Target, Arabidopsis thaliana gamma-glutamyl peptidase 2: MVKQIRRYALFQATPDSEFVKEMYGGYFNVFVSAFGDEGEQWDLFRVIDGEFPRDEDLEKYEGFVISGSLHDAFTEEDWIIELCSVCKKLDVMKKKILGICFGHQIICRVRGGKVGRARKGPDIGLGNITIVQDVIKPGDYFDQIESLSIIQCHRDEVLEPPESARVIGFSDKCDVEIFSVEDHLLCFQGHPEYNKEILLEIIDRVHKIKFVEEEILEKAKDSIKKFEPDTQRLHMLCKNFLKGRRTH

Starting minibinder: MSREELIARAEELLDEAGERQAALFKSEKNKESMRQDNRDMAAIIRATESADMLDAKEDVKDKMGGFEFVFMLDDKAVDMMEEIFNIQDELAAL

All structures and outcomes below were computed predictions, not laboratory measurements.

## Candidate 1: F85I

Binder Phe85, in helix 5, rested against target Ile209. F85I was predicted to leave complex formation about unchanged and was not kept. Isoleucine reached the same residue, suggesting that this hydrophobic contact needed no aromatic ring.

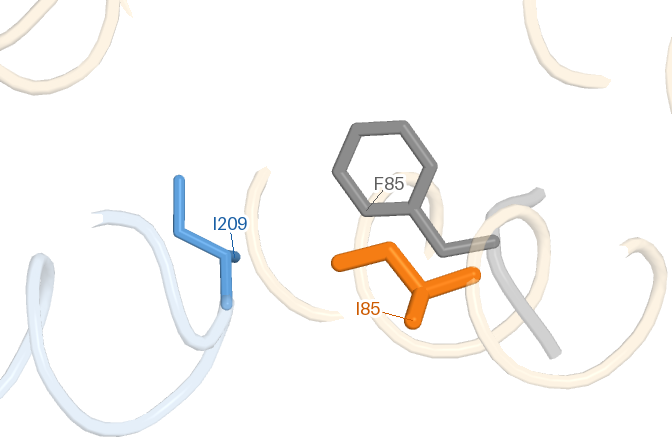
F85I beside target Ile209, with the old side chain gray, the new one orange and the target blue. Only one of the repeated predictions is pictured each time, with dashes for its possible hydrogen bonds; the text follows the consensus of the predictions, so the two can differ.

## Candidate 2: N30F

In helix 2, binder Asn30 hydrogen-bonded to the target's Asp49 and Ile48 backbone. For N30F, binding was expected to be weaker than the baseline's. Phenylalanine met target His71 instead and the binder shifted, probably because the bulky ring could not replace those polar contacts.

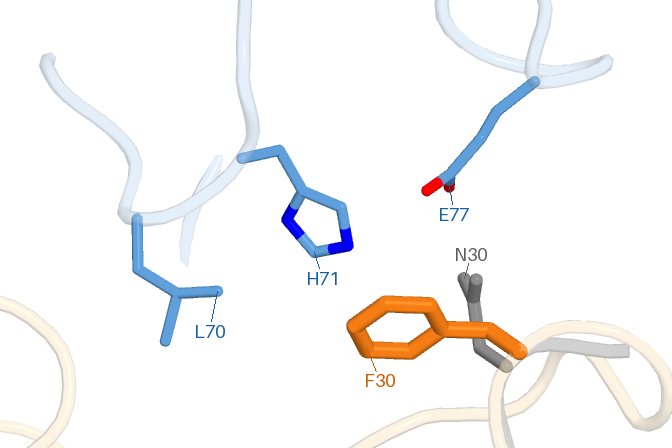
N30F near target Leu70, His71 and Glu77, with the old binder laid onto the new pose.

## Candidate 3: D74K

D74K reversed the charge of binder loop residue Asp74, which lay near the similarly charged target Glu18. Predicted binding was diminished. Lysine contacted Glu18, but binder Phe25 and Lys26 lost packing against target Asp49. Relieving the repulsion apparently brought no net benefit.

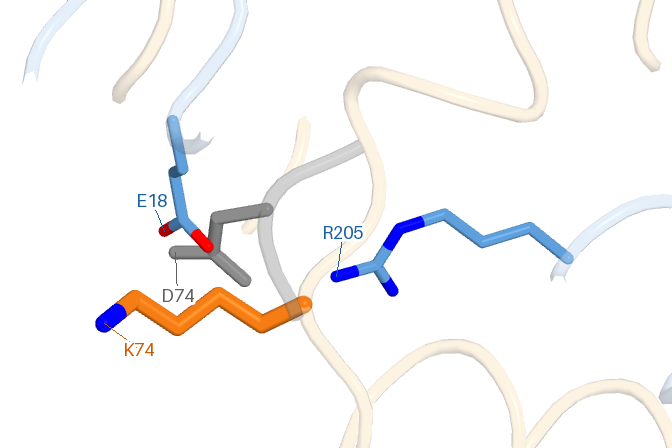
D74K with target Glu18 and Arg205.

## Candidate 4: L73E

The backbone of binder loop residue Leu73 hydrogen-bonded to target Arg205. The L73E variant was predicted to bind less avidly than the baseline. Glutamate only grazed target Ser17, Glu18 and Arg205. The lost bond and an added negative charge near Glu18 may both have contributed.

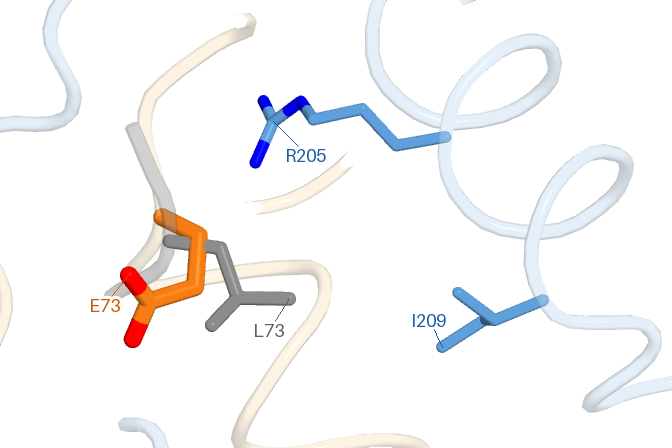
L73E with target Arg205 and Ile209.

## Candidate 5: F69Y

Binder Phe69, in helix 4, scarcely reached target Leu70. F69Y greatly improved predicted binding and became the baseline. Tyrosine packed against Leu70 in a shifted pose, where binder Asp62 gained a salt bridge and backbone hydrogen bond to target Arg155, and binder Glu68 met target Ser69. Some contacts with target Arg46 and Asp49 disappeared. The added hydroxyl may have favored a better overall seating.

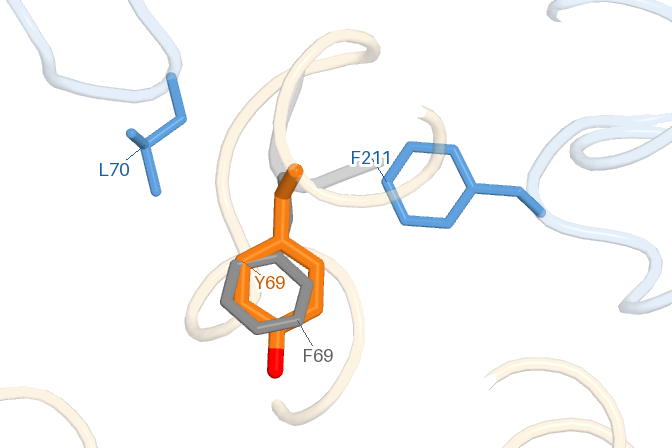
F69Y with target Leu70 and Phe211.

## Candidate 6: M64K+G65H+L73D

Binder Met64, in helix 3, lay against target Phe211. In the binder's loops, Gly65 skirted target Leu70, Arg155 and Phe211, and the Leu73 backbone bonded to target Arg205. M64K+G65H+L73D was predicted to disfavor complex formation severely. The binder could not be placed reliably, so no contact or single mutation could be blamed.

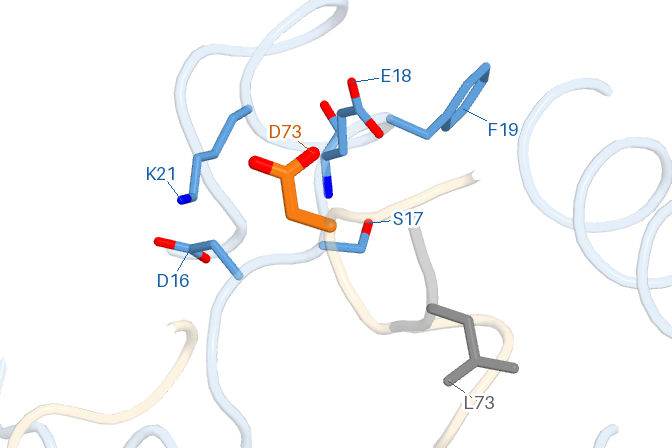
L73D near target Asp16, Ser17 and Glu18, with the variant laid onto the earlier pose.

## Candidate 7: L24G+D62T+F71L

Binder Leu24 (helix 1) touched target Pro15, and binder Asp62 (helix 3) formed salt bridges with target Arg117 and Arg155. Binder Phe71 (helix 4) sat among target Phe19, Val20, Tyr27, Ile198, Glu201 and Ile202. For L24G+D62T+F71L, expected binding was weaker than the baseline's. Gly24 and Thr62 nearly lost their partners, while Leu71 retained Phe19, Glu201 and Ile202. Reduced packing or lost charge pairing could have been responsible.

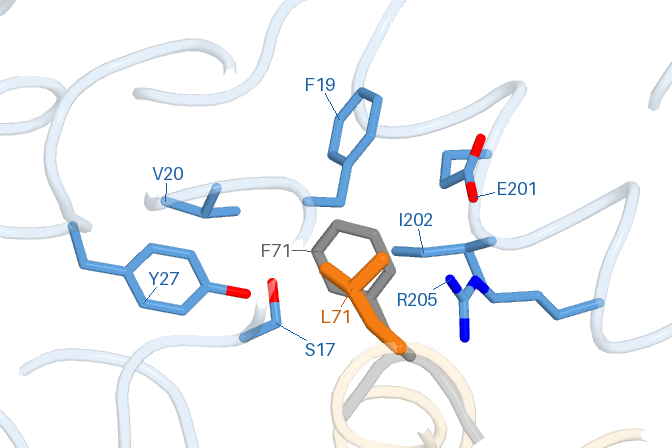
F71L with target Phe19, Val20, Tyr27, Glu201 and Ile202.

## Candidate 8: D74G

Binder Asp74 now only brushed target Glu18 and Arg205. When D74G was examined, modelled binding was diminished. Glycine remained equally peripheral, so local contacts did not explain the result. With lysine also disfavored, aspartate may have supported the loop's shape.

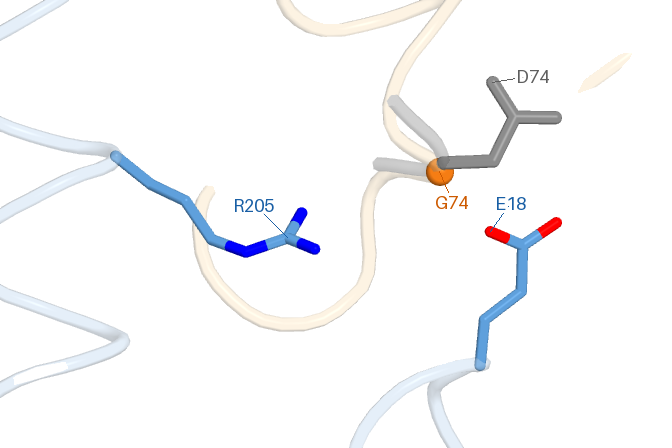
D74G with target Glu18 and Arg205.

## Candidate 9: K61Y

In helix 3, binder Lys61 hydrogen-bonded to the target's Lys210 backbone and leaned on its Phe211. The K61Y variant was predicted to bind less avidly than the baseline. Tyrosine kept the packing but lost the bond, and binder Phe67 lost target His154, Phe211 and Val212. The ring perhaps disturbed this neighboring cluster.

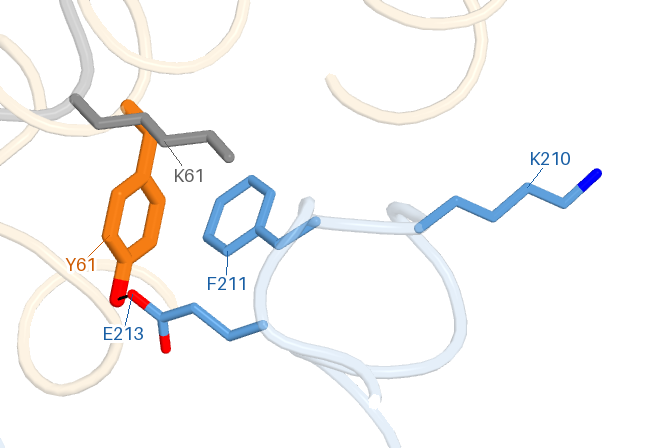
K61Y with target Lys210, Phe211 and Glu213.

## Candidate 10: F71L

Binder Phe71 occupied the largely hydrophobic patch around target Phe19 and Ile202. F71L alone tended to leave predicted binding unchanged and was not kept. Leucine retained both partners and added backbone hydrogen bonds to target Ser17 and Arg205, possibly offsetting its smaller surface. This pointed to L24G, D62T or both in the decline of candidate 7.

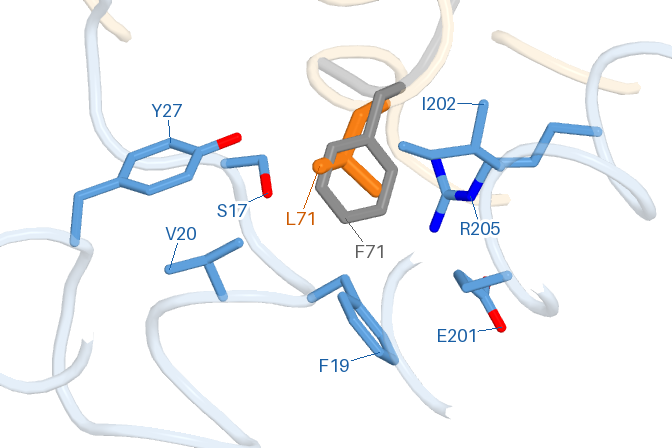
F71L with target Ser17, Phe19, Ile202 and Arg205.

## Candidate 11: F25W

Binder loop residue Phe25 lay against target Pro15 and Ile48. F25W was predicted to disfavor complex formation strongly. Tryptophan kept both contacts and also reached target Leu70 and His71. The larger ring may have crowded the site, although the contacts did not explain so steep a decline.

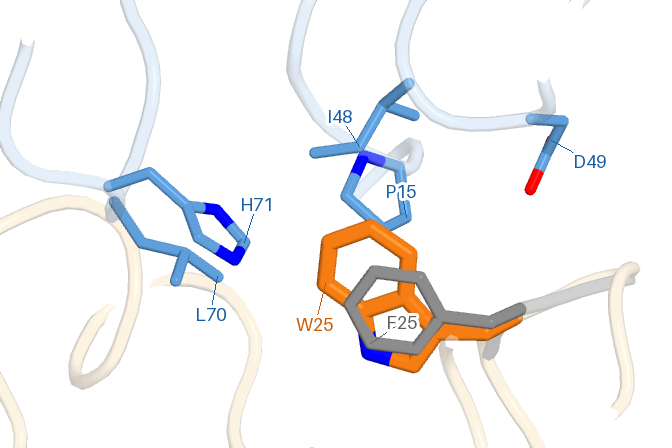
F25W with target Pro15, Ile48, Leu70 and His71.

## Candidate 12: M34Y

Binder Met34, in helix 2, had no consistent partner on the target. For M34Y, binding was expected to be weaker than the baseline's. Tyrosine contacted target Leu70 and His71 and hydrogen-bonded to the latter. As with N30F and F25W, aromatic bulk near His71 seemed poorly accommodated.

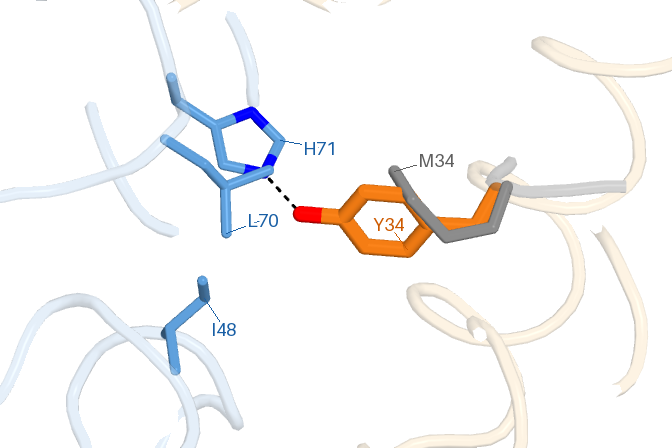
M34Y with target Ile48, Leu70 and His71.

## Candidate 13: F67W+D75E+F85Y

Binder Phe67, in helix 4, nestled among target Pro122, Ile124, Cys153, His154, Val206, Phe211 and Val212. In helix 5, binder Asp75 paired with target Arg205 near Glu18, and binder Phe85 touched target Ile209. Predicted binding was sharply diminished by F67W+D75E+F85Y.

Trp67 gained target Arg155 but lost His154, Val206 and Phe211. Glu75 traded the salt bridge for a backbone hydrogen bond to Glu18, and Tyr85 stayed on Ile209. Binder Asp62 also lost its bonds to Arg155. Poorer pocket fit and lost salt bridges were plausible causes, but no mutation was isolated.

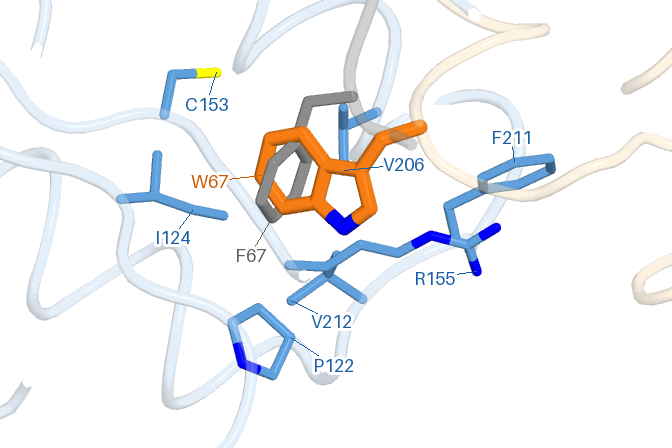
F67W with target Pro122, Ile124, Cys153, Arg155 and Phe211.

## Candidate 14: N30S

Binder Asn30 still hydrogen-bonded to the backbone of target Ile48. N30S was predicted to bind more avidly than the baseline and was carried forward with F69Y. Serine preserved the bond, while binder Lys26 and Ser27 regained contacts with target Arg46 and Asp49, respectively. The shorter side chain may have let that loop settle closer. The backbone bond from binder Asp62 to target Arg155 was lost and thus appeared dispensable.

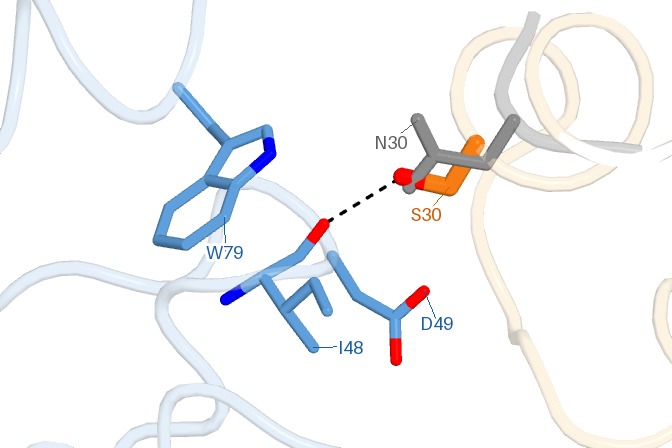
N30S with target Ile48, Asp49 and Trp79.

## Candidate 15: F67H

Binder Phe67 filled its pocket, which now included target Arg155. F67H greatly worsened modelled binding. Histidine made no lasting contact, the pose moved, and binder Asp62 lost its salt bridge to target Arg117. The smaller, more polar ring probably could not anchor the binder in this mostly hydrophobic site.

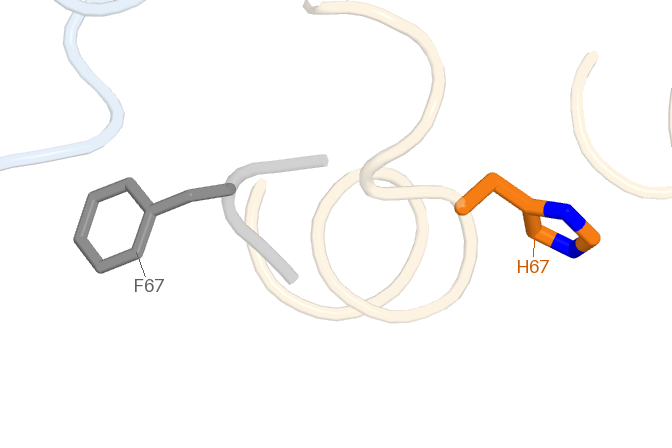
F67H, with the old binder laid onto the new pose and no target residue near enough to draw.

## Candidate 16: G66Q+V78L+M81F

Binder loop residue Gly66 shared a backbone hydrogen bond with target Leu70. In helix 5, binder Val78 touched target Arg205 and Lys208, and binder Met81 touched target Ile209. G66Q+V78L+M81F was predicted to favor complex formation, and all three mutations joined the baseline.

Gln66 kept the backbone bond, packed against Leu70, and hydrogen-bonded to the target's Asp72, Asp156 and Arg155 backbone. Leu78 additionally reached Ile209, which Phe81 still covered. Binder Glu82 gained a salt bridge to target Lys208, and binder Met34 met Leu70. Both polar bonding and fuller packing may have helped, but their shares could not be separated.

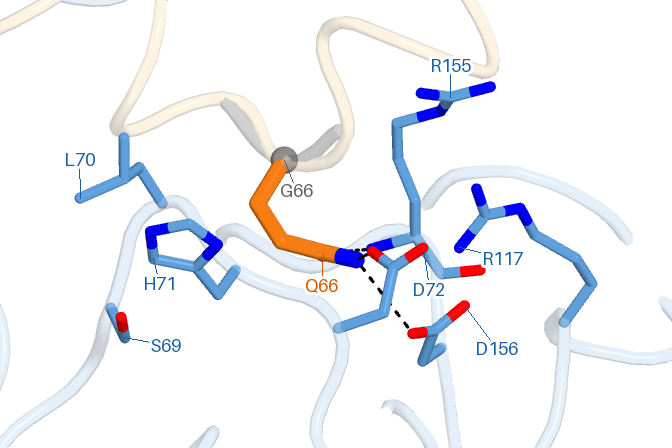
G66Q with target Leu70, Asp72, Arg155 and Asp156.

## Candidate 17: K26L

Binder loop residue Lys26 formed a salt bridge with target Glu51, lay against target Arg46 and Asp49, and bonded to Asp49 through its backbone. For K26L, expected binding was on par with the baseline's, and the mutation was not kept. Leucine retained that packing and the backbone bond. Losing the attraction to Glu51 may have been balanced by relief of repulsion from Arg46.

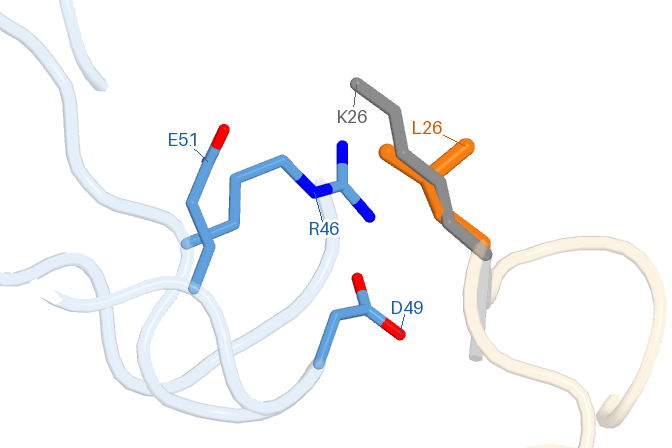
K26L with target Arg46, Asp49 and Glu51.

## Final design and target preferences

The best design, candidate 16, carried N30S+G66Q+F69Y+V78L+M81F. It was predicted to bind far better than the start, with a confidently modelled interface.

Final sequence: MSREELIARAEELLDEAGERQAALFKSEKSKESMRQDNRDMAAIIRATESADMLDAKEDVKDKMGQFEYVFMLDDKALDMFEEIFNIQDELAAL

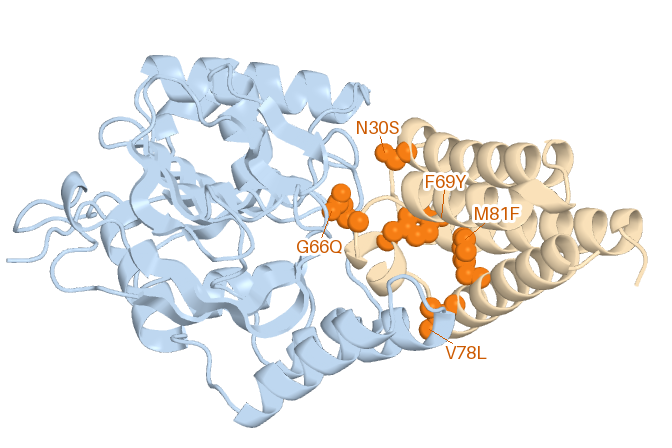
The final complex, with the target pale blue, the binder pale orange and side chains that differ from the start as orange spheres.

The predictions favored an interface centered on binder helix 4, with phenylalanine at 67 in the pocket around target Ile124 and Phe211, tyrosine at 69 against target Leu70, and phenylalanine or leucine at 71 beside target Phe19. They also favored, as a set, binder Gln66 facing target Asp72 and Asp156 and larger hydrophobic residues at 78 and 81 over target Ile209.

Elsewhere on the binder, they preferred phenylalanine at 25, a small polar serine at 30, lysine at 61, leucine at 73 and aspartate at 74. Support for binder Leu24 and the salt-bridging Asp62 and Asp75 came only from combined mutations. Position 26 tolerated leucine, and 85 tolerated isoleucine.

The predictions disfavored histidine at binder position 67, glutamate at 73 and extra aromatic bulk directed toward target His71, even where that bulk added contacts.